# Side-chain substitutions in a minibinder against a Nitrosopumilales DNA primase

A binder at this site has to cover nonpolar side chains and exposed loop backbone while accommodating charges of both signs close by. Burying the first kind of surface can stabilize a complex, but burying a polar group without a partner carries a cost. The target is a DNA primase from Nitrosopumilales, possibly a single domain of it, and the binder is a helical protein of 68 residues.

Target sequence: MEELTPQRVADILKDATKDIKQQTTEPKKVSEVDKQLADATSKVYNDLNETLEAVGLDSNNEQLFKVPISELVDKLSTQTGIKYLILDGIITQRLLDGANQSGIEYIVGHRIANVSNSDGVILKTFTELGIT

Starting binder sequence: SSSSSSNVEGIIYDVADAVAKELKKNGATAEDAIKAAISTVKEEIGGMTEEDEETAREIVEFVVKRIF

Backbone model:
């Protein structure tokens, strides 16, 4: 019979809270995502606004590409490692479908139009993130 | 040639920009530019679904408002 030592209690709690953390997705995690998105977006926004271009960032917030929106869907078909997609344009269902196939987790743009199914991708506008 | 459906939105952005700039220089209204750009997009792309036309209007309005 092993006694309940402080170390063993910590191990048990660590395992139990691990599952709870993964299940807790409500406002606290959304707020942290918004901050992360705003930070990443703010770094590229001034170079991106009024250009009709899009930027892809990796999980380290490093820029993978910057292309005209007219080339974006083709670029998404060949680029890997994209976590964030930030564009000076409209988020549409066609763009979302291409982004989802590429494994993109977040898309930021000026407006969201005609999107009926985000399919697990988080969509935000520059206004929602407080970026003007 | 390549898949035409994958570049639909790119064409819409390019057409809206070109038409809006031209019509603004000629003293047209933003509404005139929107109508002309949508007509041009439908001719350039062809075979657009009703959903594609809705998306095109959103993009055209976005671009035209920026220019006008």
């Amino acid at each position: 019979m092993e006694e309940l030592t402080p170390q063993r209690v910590a191990d048990i709690l660590k395992d139990a809270t691990k599952d709870i953390k993964q299940q807790t997705t409500e406002p606290k995690k959304v707020s942290e995502v918004d901050k992360q998105l705003a930070d990443a977006t703010s770094k590229v926004y001034n170079d991106l606004n009024e250009t009709l271009e899009a930027v892809g960032l990796d999980s380290n917030n490093e820029q993978l590409f910057k292309v005209p929106i007219s080339e974006l869907v083709d670029k998404l078909s060949t680029q890997t490692g994209i976590k964030y997609l930030i564009l000076d344009g409209i988020i549409t269902q066609r763009l979302l479908d291409g982004a989802n196939q590429s494994g993109i987790e977040y898309i930021v743009g000026h407006r969201i139009a005609n999107v009926s199914n985000s399919d697990g991708v988080i969509l935000k506008t520059f206004t929602e993130l407080g970026i003007t | 040639s390549s898949s035409s459906s994958s570049n639909v939105e790119g064409i819409i952005y390019d057409v809206a920009d070109a038409v809006a700039k031209e019509l603004k220089k000629n003293g047209a209204t933003a509404e005139d530019a929107i109508k002309a750009a949508i007509s041009t997009v439908k001719e350039e792309i062809g075979g657009m679904t009703e959903e594609d036309e809705e998306t095109a209007r959103e993009i055209v309005e976005f671009v035209v408002k920026r220019i006008f």

At the start, the binder's first and third helices meet target Leu52, Ile69 and Ile90, with salt bridges to target Asp88, Arg94 and Arg111. Each candidate is made from the best design so far, the incumbent, and compared with it. All structures and effects on binding are computed estimates, untested by experiment.

## 1. Positions 7, 9, 52 and 59

The first candidate has phenylalanine in place of Asn7, serine in place of Glu9, glutamate in place of Asp52 and threonine in place of Ile59. On the target, Asn7 grazes Ser70, Glu9 hydrogen-bonds to Thr92 and lies against Arg94, Asp52 pairs with Arg94, and Ile59 rests on Ile90.

The combination is predicted to be strongly deleterious. No reliable binding arrangement emerges, and the damage cannot be assigned to one substitution.

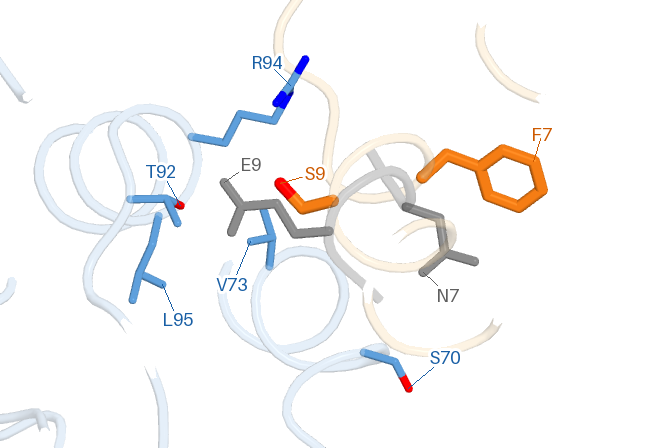
Serine in place of Glu9 and phenylalanine in place of Asn7 near target Ser70, Thr92 and Arg94, with old side chains gray, new ones orange and target residues blue. In every panel, a dashed line is a polar contact in that particular model; the text follows the consensus of the predictions, so the two can differ.

## 2. Positions 52 and 66

Valine in place of Asp52 accompanies glycine in place of Arg66. Asp52 forms a salt bridge with target Arg94, while Arg66 touches target Glu50, Asp88 and His110.

The predicted effect is neutral, so the incumbent stays. Neither new residue holds a steady contact, and the binder loosens at target Asn114, but binder Asp17 and Phe62 gain packing on target Leu52. Both salt bridges appear dispensable here, perhaps because that packing compensates.

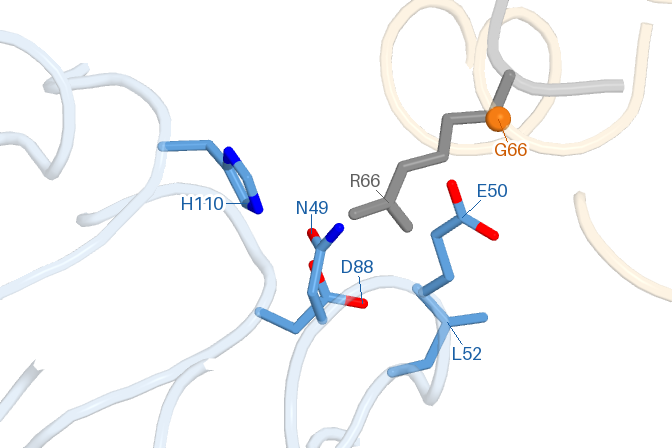
Glycine in place of Arg66, with target Glu50, Asp88 and His110.

## 3. Positions 9 and 54

This candidate carries valine in place of Glu9, which contacts target Thr92 and Arg94, and arginine in place of Glu54, which lies against target Asn114.

The modelled interface neither improves nor deteriorates, and the pair is set aside. Binder Val9 still packs on Arg94 without the hydrogen bond to Thr92, Arg54 only brushes Asn114, and binder Tyr13 slips off target Leu52. A carboxylate at position 9 therefore seems optional.

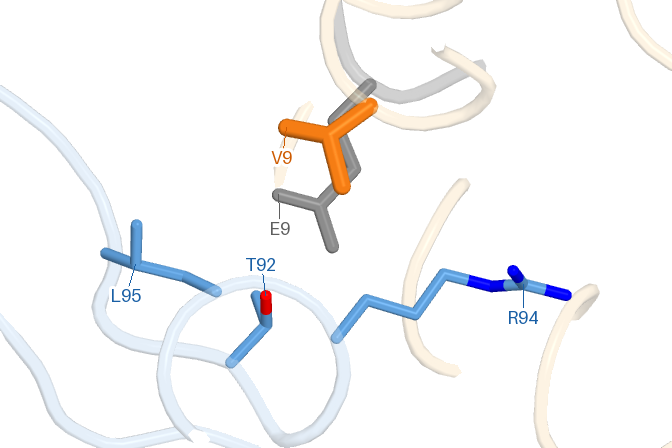
Valine in place of Glu9, with target Thr92, Arg94 and Leu95.

## 4. Positions 14 and 61

Serine in place of Asp14 is combined with aspartate in place of Glu61. The old residues only skim target Ser70 and Arg111, respectively.

Predicted binding is essentially unchanged, leaving the incumbent in place. Ser14 remains marginal, Asp61 forms a salt bridge with Arg111, and binder Glu54 loses its packing on target Asn114. The new ion pair may gain little over the hydration it displaces.

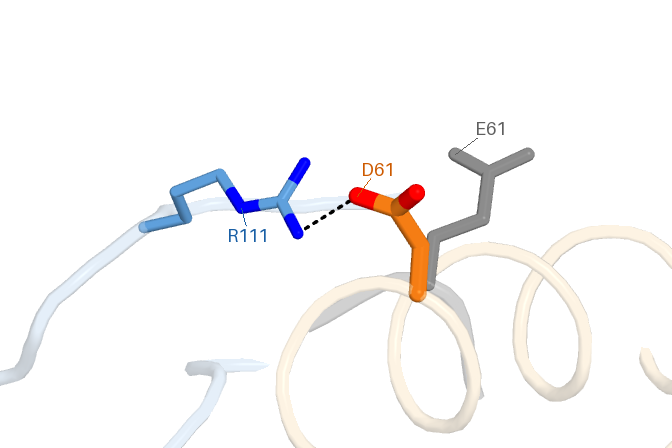
Aspartate in place of Glu61, with target Arg111.

## 5. Positions 9, 13, 51 and 66

The substitutions are tryptophan in place of Glu9, leucine in place of Tyr13, threonine in place of Glu51 and glycine in place of Arg66. Tyr13 lies on target Leu52 and Ile69 and hydrogen-bonds to the backbone of Ile90. Glu9 meets target Thr92 and Arg94, Glu51 grazes Gln93 and Asn114, and Arg66 reaches Glu50, Asp88 and His110.

The modelled interface deteriorates sharply, with no dependable placement of the binder. Since Gly66 is tolerated in candidate 2, bulk at position 9 and loss of the tyrosine are likelier causes.

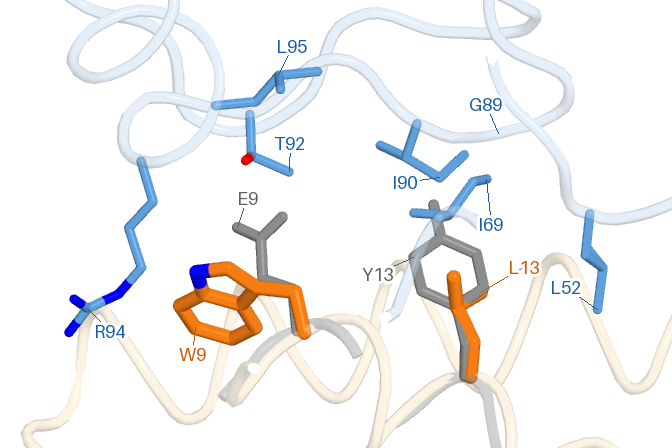
Tryptophan in place of Glu9 and leucine in place of Tyr13, overlaid on the earlier design's pose, with target Leu52, Ile69, Ile90, Thr92 and Arg94.

## 6. Positions 13 and 52

Here the binder has phenylalanine in place of Tyr13 and leucine in place of Asp52. Tyr13 contacts target Leu52, Ile69 and the Ile90 backbone, and Asp52 pairs with target Arg94.

The pair is predicted to be highly deleterious, and the binder's position becomes uncertain. Phenylalanine keeps the ring but lacks the hydroxyl that can bond to the backbone. Because valine is tolerated at binder position 52, that missing hydroxyl is the leading suspect.

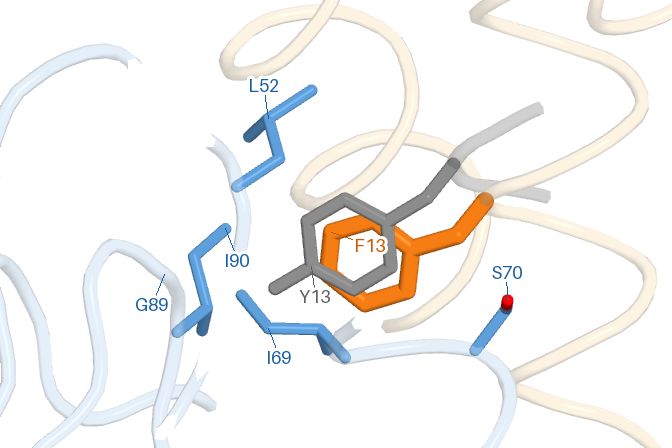
Phenylalanine in place of Tyr13, with target Leu52, Ile69, Gly89 and Ile90.

## 7. Positions 13, 52 and 58

Phenylalanine in place of Tyr13 now joins glutamate in place of Asp52 and phenylalanine in place of Glu58. Tyr13 bonds to target Ile90 and Asp52 to Arg94, while Glu58 pairs with target Arg111 and lies against Ala113.

A large deterioration follows in the model, which yields no trustworthy complex. Keeping an acid at position 52 does not rescue Phe13, although Phe58 could add a problem of its own.

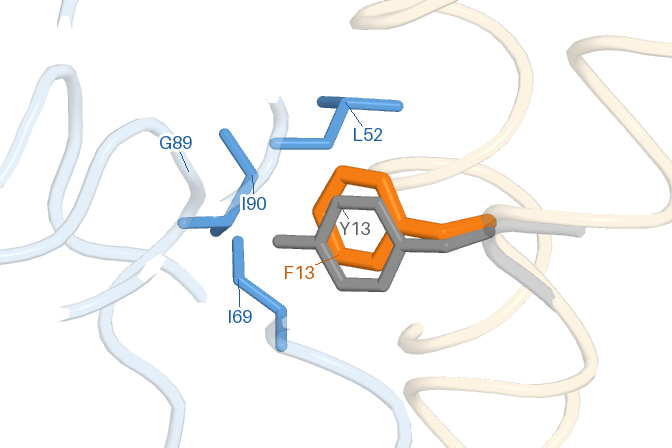
Phenylalanine in place of Tyr13, overlaid on the earlier design's pose, with target Leu52, Ile69, Gly89 and Ile90.

## 8. Positions 9 and 14

Lysine in place of Glu9 is paired with glutamate in place of Asp14. Glu9 contacts target Thr92 and Arg94, and Asp14 sits at the fringe near target Ser70.

These substitutions are predicted to be severely deleterious, leaving no well-defined binding mode. Lysine would bring a positive charge beside Arg94, so repulsion is plausible, but the longer Glu14 may contribute.

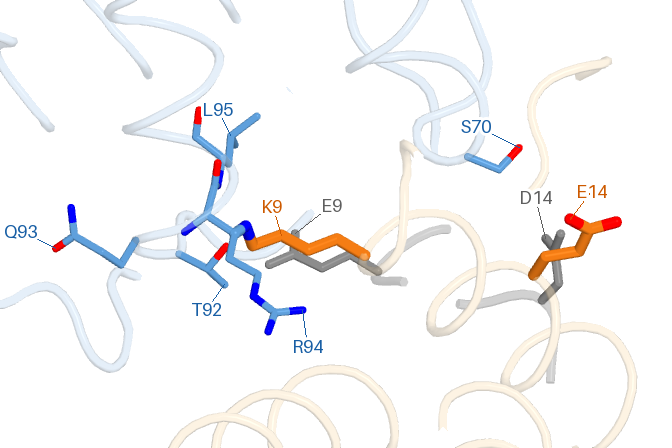
Lysine in place of Glu9 and glutamate in place of Asp14, with target Ser70, Thr92 and Arg94.

## 9. Positions 13, 55 and 58

This candidate has phenylalanine in place of Tyr13, asparagine in place of Thr55 and alanine in place of Glu58. Tyr13 bonds to the target's Ile90 backbone, Thr55 rests on its Thr92 and hydrogen-bonds to Asn114, and Glu58 meets its Arg111 and Ala113.

The modelled interface deteriorates greatly, and no arrangement is credible. Phe13 has now fared badly alongside different substitutions, which implicates the hydroxyl without isolating it.

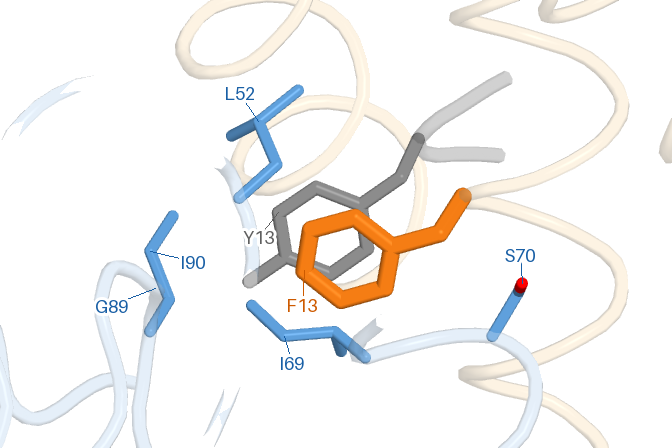
Phenylalanine in place of Tyr13, with target Leu52, Ile69, Ser70 and Ile90.

## 10. Positions 54 and 62

Alanine in place of Glu54 comes with tryptophan in place of Phe62. Glu54 lies on target Asn114, and Phe62 covers target Asp88, Gly89, Ile90 and His110.

The result is predicted to be neutral, and the starting design remains the incumbent. Ala54 hardly reaches Asn114. Trp62 keeps the old contacts and extends to target Leu52 and Arg111, while binder Asp17 also meets Leu52. The site appears to have room for the larger ring, though without a net gain.

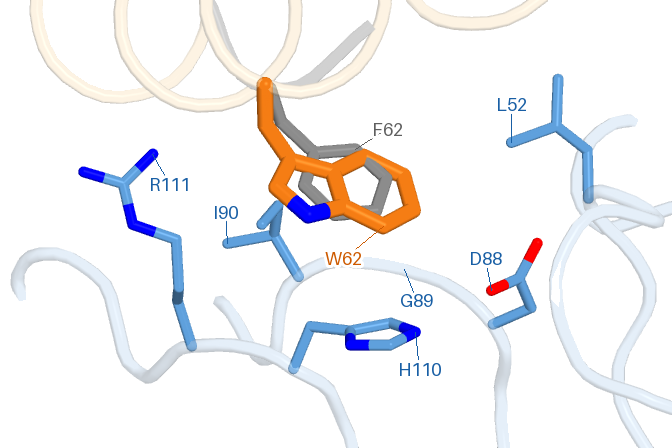
Tryptophan in place of Phe62, with target Leu52, Asp88, Ile90, His110 and Arg111.

## 11. Positions 5 and 61

The binder receives proline in place of Ser5, a loop residue grazing target Arg94, and aspartate in place of Glu61, which grazes target Arg111.

The pair is predicted to be beneficial, and this candidate becomes the incumbent. Asp61 forms a salt bridge with Arg111, binder Asp17 packs on target Leu52, and Pro5 has no steady contact. The same bridge accompanies a neutral result in candidate 4, so it does not obviously explain the gain. Proline may help by stiffening the loop before the first helix.

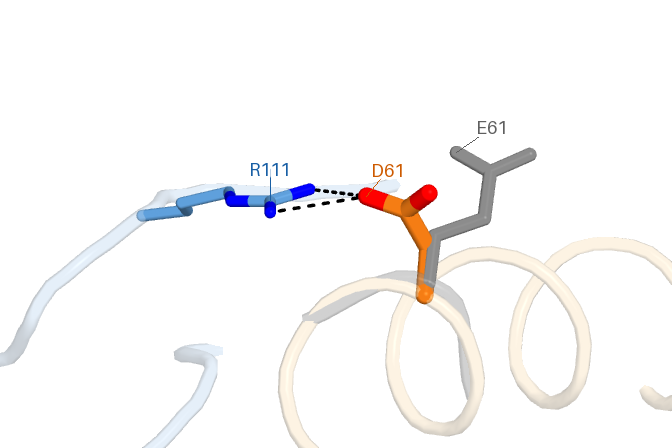
Aspartate in place of Glu61, with target Arg111.

## 12. Positions 10, 59, 62 and 66

The next candidate has threonine in place of Gly10, phenylalanine in place of Ile59, glutamate in place of Phe62 and lysine in place of Arg66. On the target, Gly10 skims Ser70, Ile59 touches Ile90, Phe62 covers Asp88 through Ile90 and His110, and Arg66 meets Glu50 and Asp88.

The predicted effect is strongly deleterious, with no convincing docked arrangement. Glu62 would exchange an aromatic surface for a negative charge near Asp88, though crowding at positions 10 and 59 could also matter.

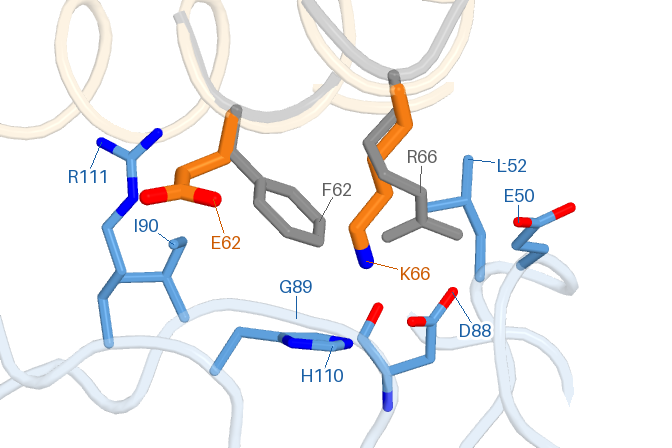
Glutamate in place of Phe62 and lysine in place of Arg66, overlaid on the earlier design's pose, with target Glu50, Asp88, Ile90 and His110.

## 13. Positions 9, 62 and 65

Aspartate in place of Glu9, tryptophan in place of Phe62 and arginine in place of Lys65 are introduced together. Glu9 contacts target Thr92 and Arg94, Phe62 covers the patch around target Ile90, and Lys65 has no regular partner.

The modelled interface holds level, and none is retained. Asp9 preserves the glutamate's contacts, Trp62 adds target Leu52 and Arg111, and Arg65 stays free. Binder Asn7 loses a hydrogen bond to target Ser70 and binder Val63 leaves Leu52, possibly offsetting the larger ring.

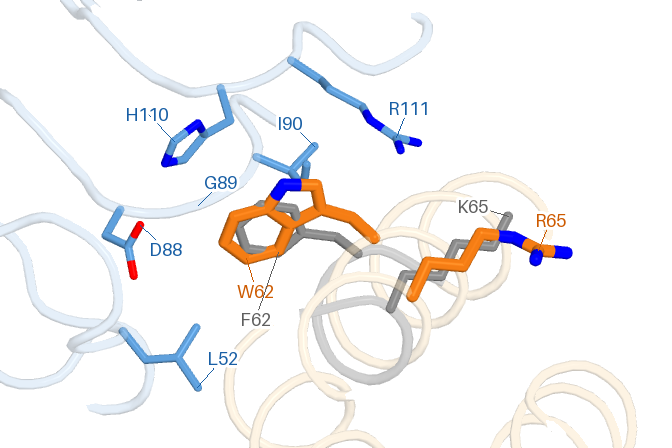
Tryptophan in place of Phe62 and arginine in place of Lys65, with target Leu52, Asp88, Ile90, His110 and Arg111.

## 14. Positions 35 and 62

Alanine in place of Lys35, a second-helix residue without steady target contact, accompanies tryptophan in place of Phe62, which lies over target Asp88 through Ile90 and His110.

Again the predicted effect is neutral, and the incumbent stands. Ala35 stays clear of the target, while Trp62 spreads onto target Leu52 and Arg111. Binder Val63 leaves Leu52 and binder Asp14 loses a hydrogen bond to target Ser70, suggesting an exchange of contacts with little net value.

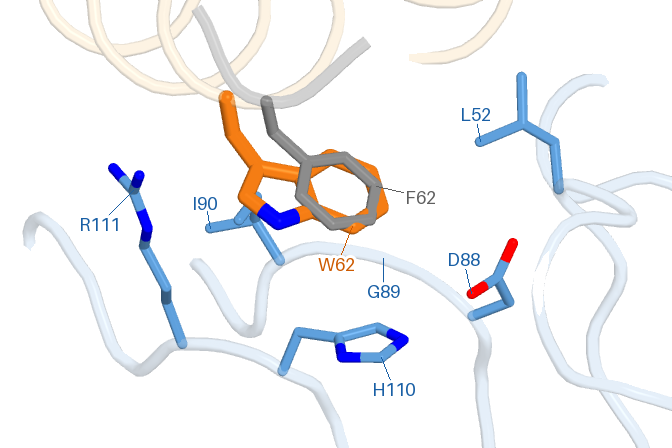
Tryptophan in place of Phe62, with target Leu52, Gly89, Ile90, His110 and Arg111.

## 15. Positions 57, 58 and 62

This candidate combines valine in place of Arg57, isoleucine in place of Glu58 and tryptophan in place of Phe62. Arg57 has no steady contact, Glu58 meets target Arg111 and Ala113, and Phe62 covers the target's Ile90 patch.

The modelled interface improves, and all three substitutions are carried forward. Val57 packs on target Leu4, Val9, Ile12 and Leu13, Ile58 on target Ile12, Ala16 and Ala113, and Trp62 makes its broader contacts. Binder positions 58 and 61 lose their salt bridges to Arg111, and binder Ile59 and Val63 leave target Ile90 and Leu52. Since candidates with Trp62 are otherwise neutral, the gain probably comes from the two branched side chains burying nonpolar surface on the target's N-terminal segment.

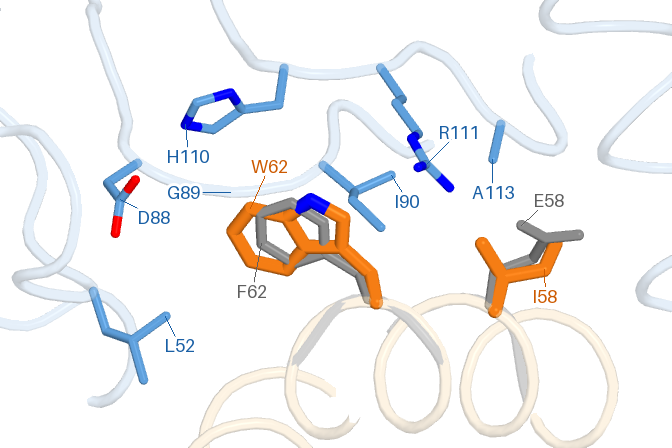
Tryptophan in place of Phe62 and isoleucine in place of Glu58, with the old binder overlaid on the new pose, beside target Leu52, Ile90, His110, Arg111 and Ala113.

## 16. Positions 6, 14, 40 and 65

The substitutions are aspartate in place of Ser6, valine in place of Asp14, valine in place of Thr40 and arginine in place of Lys65. Ser6 brushes target Val73 and Arg94, Asp14 hydrogen-bonds to target Ser70, and the other two have no steady partner.

The set is predicted to be beneficial and is retained. Asp6 remains peripheral, Val14 only grazes Ser70, and Val40 and Arg65 stay off the target. These contacts do not explain the gain. Attraction between Asp6 and Arg94, or a steadier binder fold, is possible.

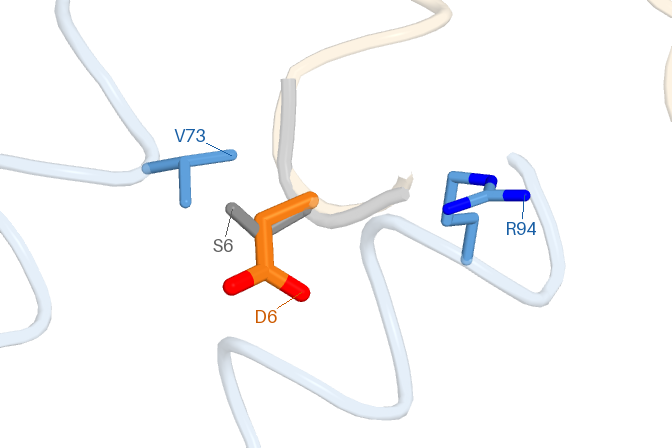
Aspartate in place of Ser6, with target Val73 and Arg94.

## The resulting design

Candidate 16 is the best overall and incorporates the substitutions of candidates 11 and 15. Its modelled interface is well defined and greatly improved over the start.

Final binder sequence: SSSSPDNVEGIIYVVADAVAKELKKNGATAEDAIKAAISVVKEEIGGMTEEDEETAVIIVDWVVRRIF

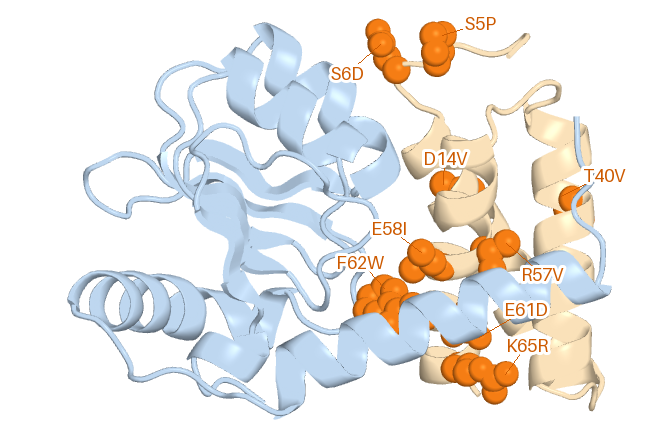
The final complex, with the target pale blue, the binder pale orange and side chains that differ from the start as orange spheres.

## What this target wants from a binder

The predictions favor an interface built around two aromatic residues. Tyrosine at binder position 13 lies against target Leu52, Ile69 and Gly89 and bonds to the Ile90 backbone. Every candidate lacking it fares much worse, although each carries other substitutions. At position 62, phenylalanine or tryptophan covers the neighboring patch. Branched nonpolar residues at binder positions 57 and 58, introduced together with Trp62, extend the interface onto target Leu4, Val9, Ile12, Leu13 and Ala16.

Polar contacts surround this packing. In the final model, binder Glu9 and Thr55 hydrogen-bond to target Thr92 and Asn114, and the backbone of binder Pro5 bonds to target Arg94. Binder Asp52 pairs with target Arg94, binder Arg66 with target Asp88, and binder Glu50, Glu53 and Glu54 with target Arg8, although that Glu50 also approaches the like-charged target Glu2. The bridges to Arg94, Asp88 and Arg111 each prove dispensable in at least one modelled candidate.

At binder position 9, the predictions favor glutamate, aspartate or valine, whereas serine, tryptophan and lysine occur only in strongly deleterious combinations. They also argue against removing the Tyr13 hydroxyl, bringing a positive charge beside target Arg94, or replacing the ring at position 62 with an acid.